# Nanobody edits against a MarR family regulator

A loop proline, flanked by acidic residues and close to a short helix, marks the site studied here on a MarR family transcriptional regulator from Pseudomonadota. Structures were computed, not measured, and each change in binding reflects a model's assessment of the variant's interface.

Target sequence: MFTVQRIYAYRPDPEQTAVFIDRLYPRGIRKEVFATALWLKDITPSANLRRWYHENPAEHFDGFVSRYHEELHGDTEQTAIRQLLELERQHGSILLLTAVKDPHHSHVSALEQFLGTSFEYRD

Starting nanobody: QVQLVESGGGLVQAGDSLRLSCAASGRTLSFFVMGWFRQAPGKERERVASILVAIGLTDYADSVKGRFTISRDNAKRTLYLQMNTLKPEDTAVYYCAARASLTSLYWGQGTQVTVSS

Modelled complex:
């Protein structure tokens, strides 16, 4: 099972397996807190795609989702997806961390669609 | 190998205090997150408190906030749980847990805490 939480609400817990799924280091998060999560950079949208999306988010979102899904078929991204799914198999529950303000309309929800599974979104 | 060993449990009356200890023995490991969990009969295990070792950042379950305090003695590598104002609903087996890496999670054997009215 995958649960999505903003990293700003994240409190490290020994039973919890946390994975950070943004490309950039989250502003305002202490390094000691961040070190408790796996930074899975290779699952994230490319820097160029992110930049293009942010030029006009409202009009570019559908194109962003399509292009991000194309990127996810790449060898590097598929290796990251396998790592994520193996962690879920081993631990049963994965906490996906993001700095994005609205995970429902982001690369997080696009990843959810690509994996064909449901994420539980928390504050 | 590494073993976590809890101590300090027992039978007490409501309103009393107890202090639980958790010590690591065996090979030296650097734990980065530690915590206390409890399981009452017929219930699922629940998180009680956690601590991020490097900076002492703590978090607590709502049911114990203000009554329980997690702490660590870095020199002795011992984790503590100070339990004040104990209630019968705090009756459970208490477990220490610690994480040394993404994949290395260690559990203690547990210590019984029983709170009579």
């Amino acid at each position: 099972m995958f649960t999505v939480q903003r990293i700003y609400a994240y409190r490290p817990d020994p039973e919890q397996t946390a994975v950070f799924i943004d490309r950039l280091y989250p502003r305002g998060i202490r390094k000691e807190v961040f070190a408790t999560a796996l930074w899975l950079k290779d699952i994230t949208p490319s820097a160029n795609l992110r930049r293009w999306y942010h030029e006009n988010p409202a009009e570019h979102f559908d194109g962003f989702v399509s292009r991000y899904h194309e990127e996810l078929h790449g060898d590097t991204e598929q290796t990251a997806i396998r790592q994520l799914l193996e962690l879920e198999r081993q631990h049963g529950s994965i906490l996906l961390l993001t700095a994005v303000k609205d995970p429902h309309h982001s690369h997080v929800s696009a990843l959810e669609q690509f994996l064909g599974t449901s994420f539980e979104y928390r504050d | 190998q590494v073993q976590l060993v809890e101590s300090g449990g027992g039978l007490v009356q409501a309103g009393d205090s107890l202090r639980l200890s958790c010590a690591a023995s065996g090979r030296t490991l650097s734990f980065f997150v530690m915590g206390w969990f409890r399981q009452a009969p017929g219930k699922e295990r629940e998180r009680v408190a956690s601590i991020l070792v490097a900076i002492g950042l703590t978090d607590y379950a709502d049911s114990v906030k203000g009554r329980f305090t997690i702490s660590r003695d870095n020199a002795k590598r011992t984790l503590y749980l100070q339990m004040n104002t104990l209630k019968p609903e705090d009756t459970a087996v208490y477990y220490c847990a610690a994480r040394a890496s993404l994949t290395s999670l260690y559990w203690g054997q547990g210590t019984q805490v029983t709170v009579s009215s």

Numbering is sequential along each chain rather than by an antibody scheme. All edits were in the binder, and each variant was compared with the parent sequence, the best design up to that point.

Initially, binder V33, F37, A97, R99 and L105 surrounded that proline, target P14. Framework R45 and R47 formed salt bridges with target E15 and D13, respectively.

## Trial 1: F32L+L102I

F32 in CDR1 rested against target T36, and L102 in CDR3 against target L38. The variant was predicted to bind better and became the parent sequence. L32 kept its contact, while I102 added target T17. Binder R99 gained hydrogen bonds to target T17 and the Q16 backbone, although R47 lost its salt bridge. A closer CDR3 fit may explain the gain, but neither edit was isolated.

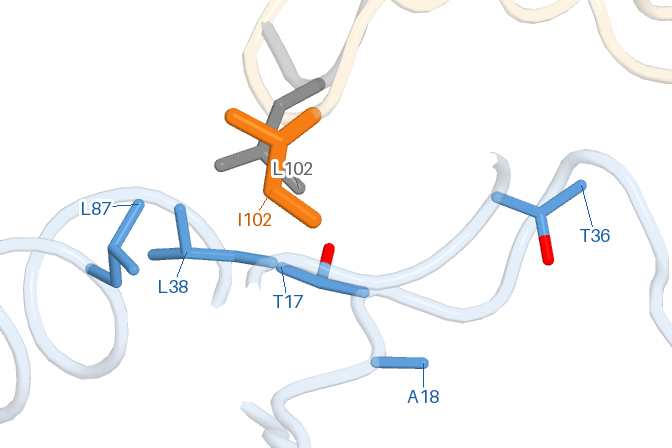
L102I near target T17, T36 and L38, with the old side chain gray, the new one orange and target residues blue. Here and below, any dashes link polar atoms that lie close in one sampled model; the text goes by what most predictions agree on, which may be fewer bonds.

## Trial 2: V33H+L57F

Binder V33 in CDR1 contacted target P12, D13, P14 and T36, while L57 in CDR2 grazed target V33. Predicted binding was much weaker. H33 retained those neighbors and F57 reached target R30, but binder S50 lost its hydrogen bond to the target P12 backbone, and L52 lost target E32. The larger rings may have displaced CDR2.

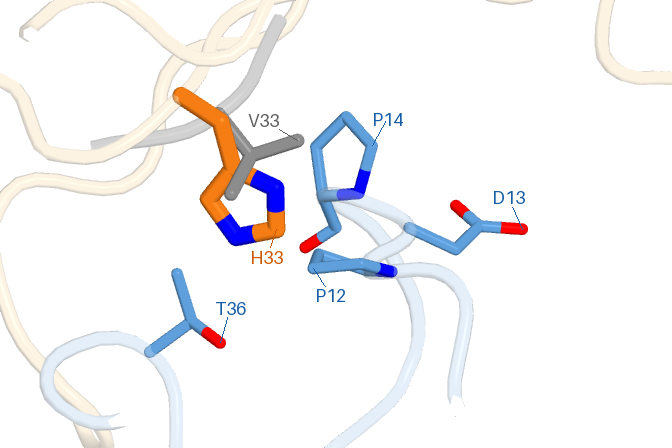
V33H beside target P12, D13, P14 and T36.

## Trial 3: L32R+D59E+L105F

Binder L32 touched target T36, D59 formed a salt bridge with target R11, and L105 lay against target P14. The combination was computed to be unfavorable. E59 preserved the bridge and F105 added target E15, while R32 exchanged its packing for a hydrogen bond to the target A35 backbone. That exchange may have been costly, since a flexible, charged side chain is hard to immobilize and desolvate.

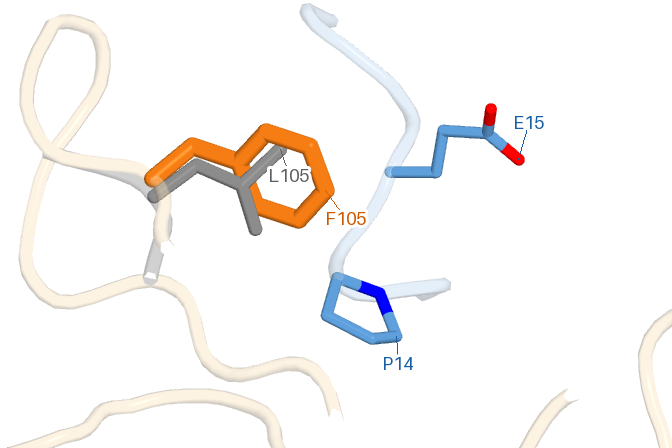
L105F with target P14 and E15.

## Trial 4: M34I+I55H+L57E

I55 in CDR2 lay along target R30 and E32, whereas M34 and L57 only brushed target P14 and V33, respectively. These edits were predicted to be very harmful. I34 remained marginal, H55 kept only target E32, and E57 formed a salt bridge with target R30. An exposed ion pair may have been a poor substitute for nonpolar packing along the arginine.

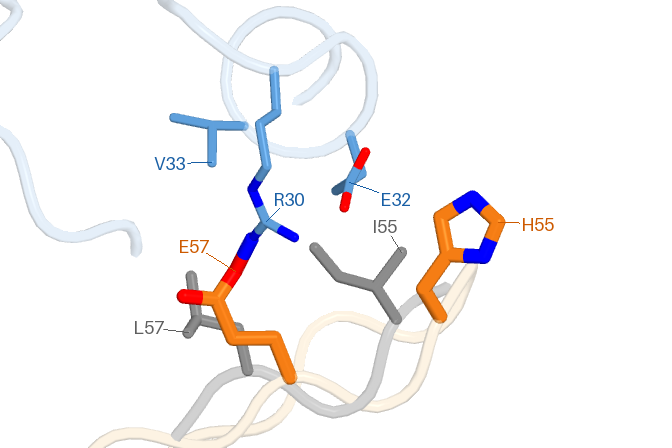
I55H+L57E near target R30, E32 and V33.

## Trial 5: V33S+M34K+I102Y

Binder V33 sat between the target's P12–P14 stretch and T36, M34 skimmed target P14, and I102 met target T17 and L38. Predicted binding was reduced. S33 hardly reached the loop, K34 stayed peripheral, and Y102 traded target T17 for L87. Binder A54 also lost target E32. Serine probably underfilled the valine's space, although the other edits may have contributed.

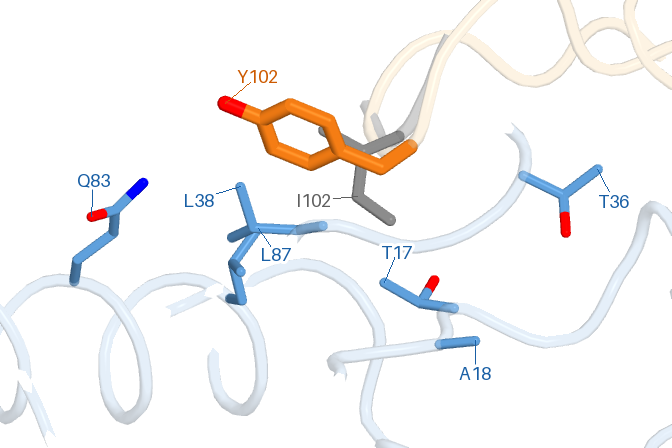
I102Y among target T17, L38 and L87.

## Trial 6: L32N+G35L+S50I

Binder L32 contacted target T36, G35 lay just within reach of target P14, and S50 hydrogen-bonded to the target P12 backbone and touched D13. The variant was predicted to bind far worse. It could not be placed reliably, leaving its contacts unknown. Isoleucine lacks serine's hydroxyl, and added bulk at binder positions 35 and 50 may have crowded the target loop.

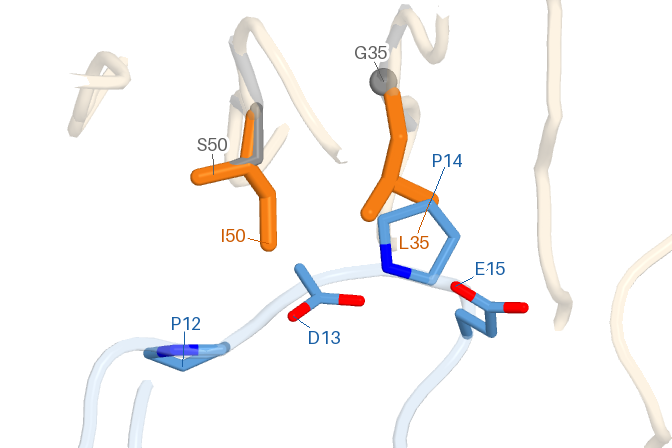
S50I+G35L laid onto the parent sequence's pose, beside target P12–E15.

## Trial 7: V33S+A98T

Binder V33 nestled against target P12–P14 and T36, while A98 in CDR3 scarcely met target P14. The pair was computed to be strongly unfavorable. S33 again lost most of the valine's packing, and T98 added nothing. This repetition pointed to a need for nonpolar bulk at binder position 33, though the contacts did not explain why the drop exceeded that in trial 5.

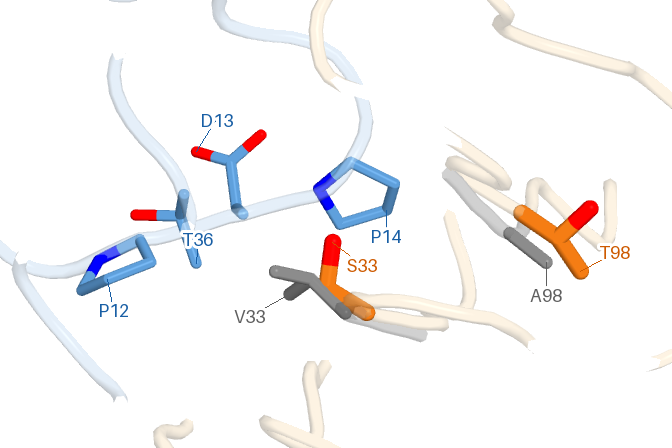
V33S+A98T near target P12, D13, P14 and T36.

## Trial 8: M34L+I55W+T103Y

I55 contacted target R30 and E32. M34 was at the fringe of target P14, and T103 at that of target L87, Q90 and H91. Predicted binding was essentially unchanged, and the parent sequence was kept. L34 stayed marginal, W55 added target V33, and Y103 met target L87 and hydrogen-bonded to Q83. These edges apparently had room for large rings, without net benefit.

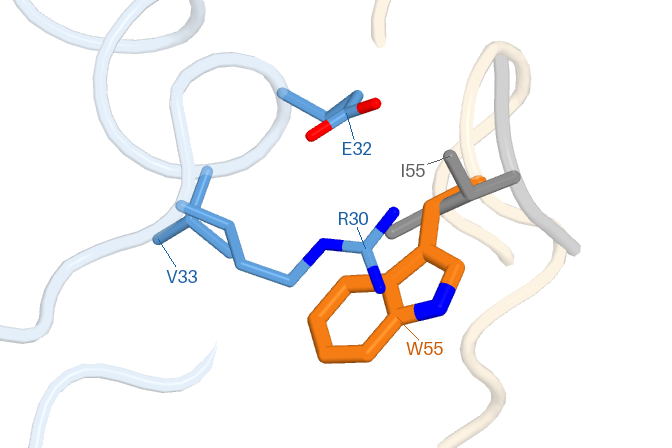
I55W against target R30, E32 and V33.

## Trial 9: L52I+R99Y+T103H

L52 in CDR2 leaned on target E32 and V33. R99 hydrogen-bonded to target T17 and the P14 and Q16 backbone, while T103 lay loosely near target L87. Predicted binding was sharply reduced. I52 touched only target P12, and H103 met target L38, which binder I102 lost. Y99 contacted target P14 and T17 without hydrogen bonds, suggesting that a ring could not replace arginine's several donors.

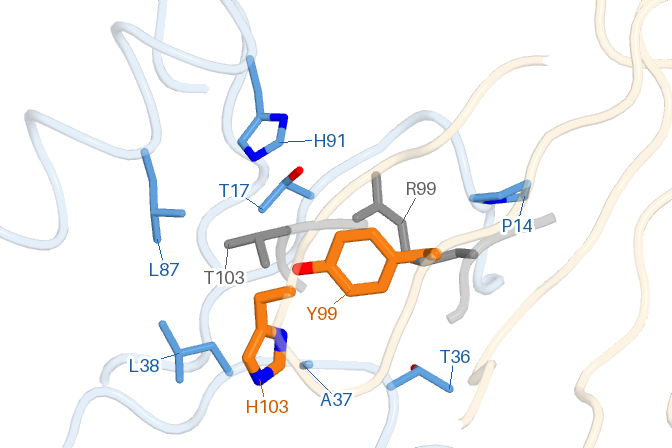
R99Y+T103H near target P14, T17, L38 and L87.

## Trial 10: V33A+M34W+T103N

Binder V33 bridged the target loop and T36, while M34 and T103 made only glancing contact with target P14 and the L87–H91 region, respectively. The edits were predicted to be harmful. W34 and N103 remained peripheral. A33 lost target P12 and T36, and binder S50 lost its hydrogen bond. Like serine, alanine appeared too small.

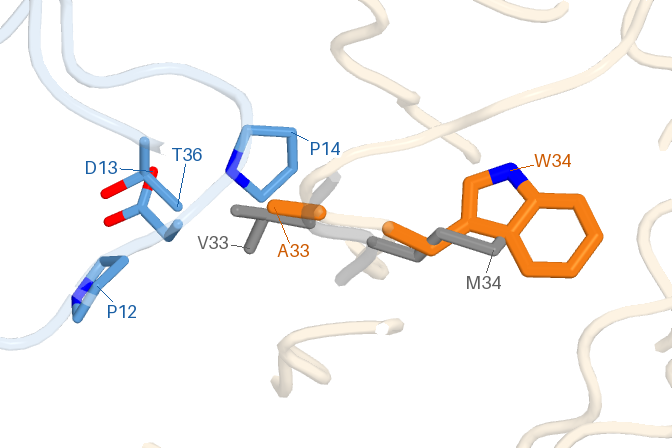
V33A+M34W beside target P12, D13, P14 and T36.

## Trial 11: T28D+A100V+I102P

T28 and A100 had no consistent partner on the target, while I102 touched target T17 and L38. Predicted binding was stronger, and this variant became the parent sequence. P102 lay along target T36, A37 and L38. Binder T103 settled against target L87, R99 packed more closely with target T17, and R47 regained its bridge to target D13. Proline may have stiffened CDR3 in a suitable shape, though D28 and V100, still out of contact, could have helped indirectly.

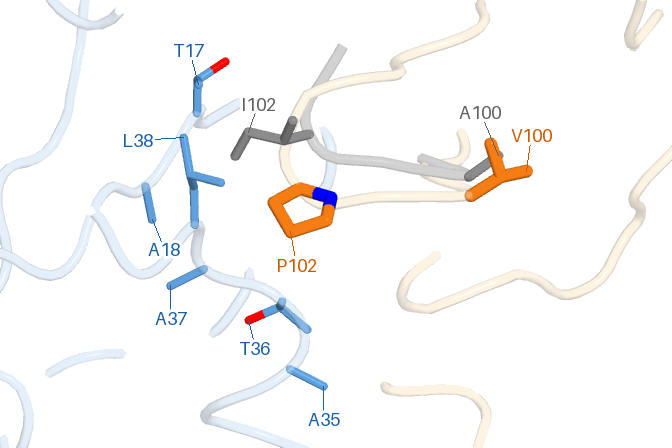
I102P+A100V near target T17, T36, A37 and L38.

## Trial 12: L52Y+R99Q+P102L

L52 contacted target P12, E32 and V33, and P102 covered target T36–L38. R99 hydrogen-bonded to target T17 and the P14 and E15 backbone. This set was predicted to bind much worse. L102 kept the proline's neighbors, and Y52 exchanged target E32 for T36. Q99 touched only target P14, and binder A97 and T103 lost contacts. Glutamine was probably too short to sustain the hydrogen bonds.

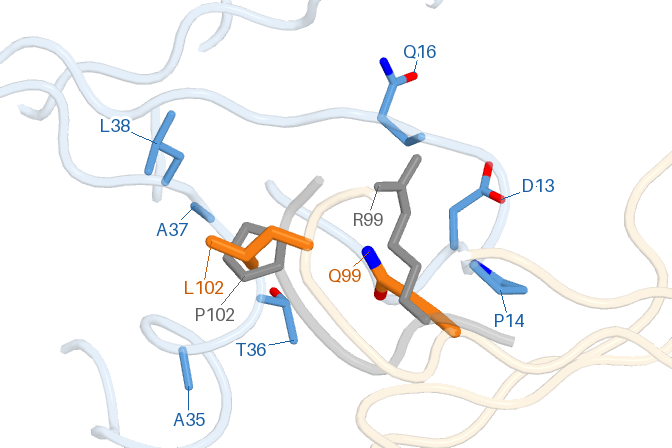
P102L+R99Q near target P14, Q16 and T36–L38.

## Trial 13: L32I+L52P

Binder L32 rested on target T36, and L52 spanned target P12, E32 and V33. Predicted binding was weaker. I32 held its contact, but P52 retained only target P12, and binder R99 lost its packing with target T17. Proline likely lacked the reach to cover the target helix and may have distorted CDR2.

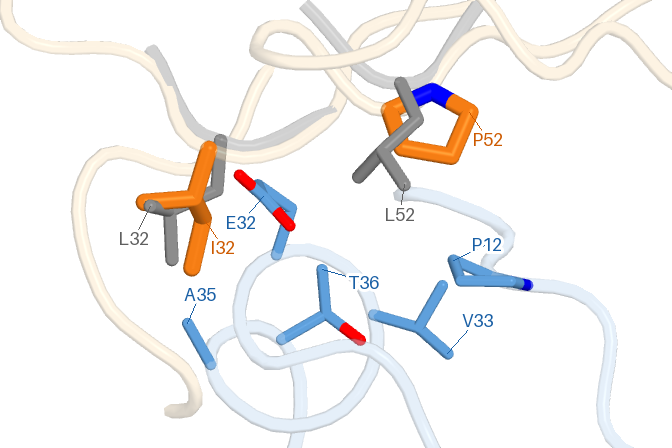
L52P+L32I near target P12, E32, V33 and T36.

## Trial 14: D59N+A98G+L105Y

D59 paired with target R11, L105 contacted target P14, and A98 only grazed that proline. Together the edits were predicted to be harmless but offered no gain, so the parent sequence stood. N59 lost the salt bridge, G98 stayed marginal, and Y105 shifted to target E15 and H91. Either the bridge mattered little or the tyrosine compensated.

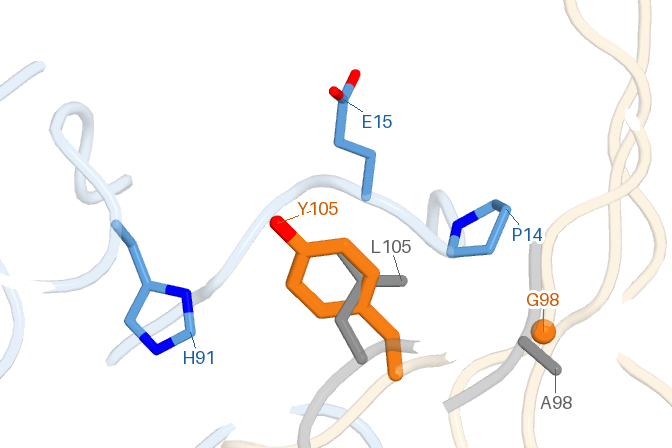
L105Y+A98G with target P14, E15 and H91.

## Trial 15: L29S+S30E

Binder L29 and S30 in CDR1 made no lasting contact with the target. Predicted binding was about the same, and the edits were not carried forward. Both replacements also stayed clear of the interface, which probably explains the tolerance for added polarity and charge.

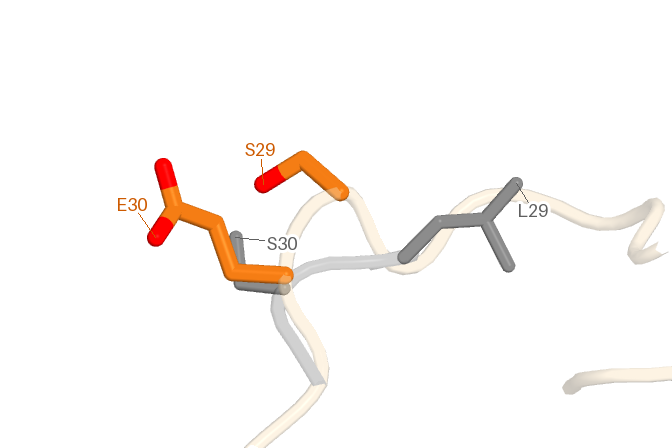
L29S+S30E, with no target residue near enough to be drawn.

## Trial 16: L32P+A97L+R99L

Binder L32 touched target T36, A97 abutted target P14, and R99 hydrogen-bonded along the target loop. The combination was computed to be highly unfavorable. No dependable binding arrangement emerged. L99 could not donate side-chain hydrogen bonds, L97 may have crowded target P14, and P32 may have bent CDR1, but these possibilities could not be separated.

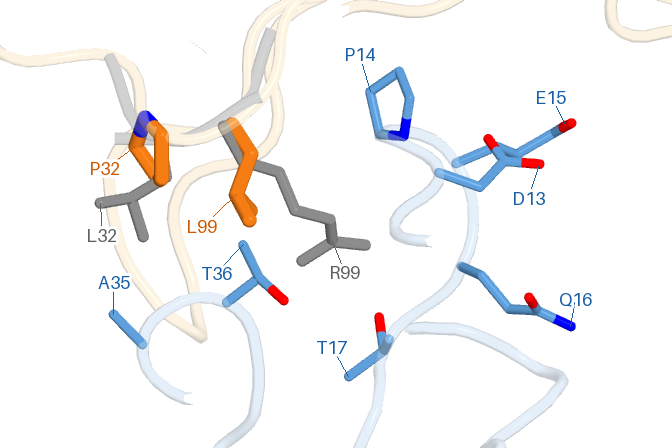
R99L+L32P superimposed on the parent sequence's pose, near target P14, T17 and T36.

## Trial 17: A98S+R99Y

A98 was only loosely associated with target P14, whereas R99 both packed with and hydrogen-bonded to target P14 and T17. Predicted binding was greatly reduced, and the complex was too uncertain to assign contacts. Since threonine and glycine at binder position 98 had both allowed a defined complex, losing the arginine was the likelier cause.

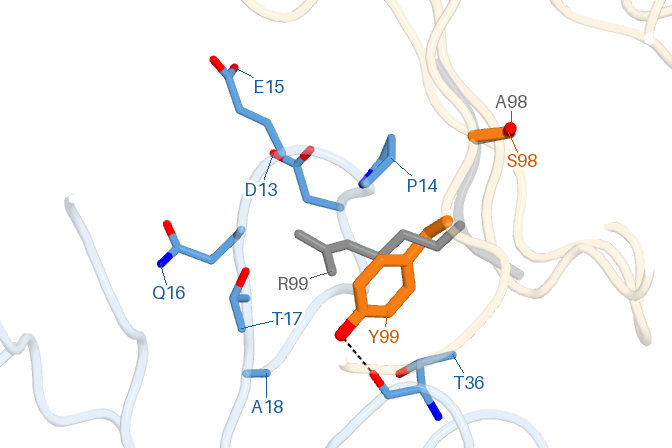
R99Y+A98S near target P14, E15, Q16 and T17.

## What the predictions favor

The best design came from trial 11 and differed from the start by T28D+F32L+A100V+L102P. It was predicted to bind far better than the starting nanobody, with a confidently modelled interface.

Final sequence: QVQLVESGGGLVQAGDSLRLSCAASGRDLSFLVMGWFRQAPGKERERVASILVAIGLTDYADSVKGRFTISRDNAKRTLYLQMNTLKPEDTAVYYCAARVSPTSLYWGQGTQVTVSS

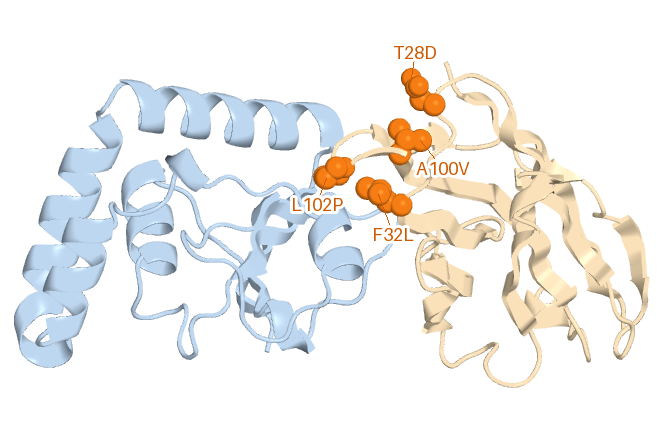
The final complex, with the target pale blue, the binder pale orange and side chains that differ from the start as orange spheres.

The predictions favor a close nonpolar fit around target P14, bordered by polar contacts. Binder position 33 suited valine, and position 99 suited arginine, whose reach and donors matched the target loop's backbone and T17. Every variant replacing either was predicted to bind worse, although all carried other edits. Framework F37, R45, R47 and W107, never edited, covered target D13–E15, with the arginines complementing its acids.

Around this center, the predictions favor leucine at binder position 52 against target P12, E32 and V33, and a substantial hydrophobic side chain at 55 along target R30 and E32. The best design also placed leucine at 32 against target T36 and proline at 102 along target T36–L38. Binder positions 29 and 30 tolerated polar residues, while extra peripheral contacts from 55, 103 and 105 brought no net predicted gain.

On this evidence, designs should avoid shrinking or enlarging binder V33, removing the donors of R99, shortening L52, or giving up nonpolar packing for an exposed charge. More tentatively, the predictions favor keeping binder positions 35, 50 and 97 small, leaving room for the target's proline loop.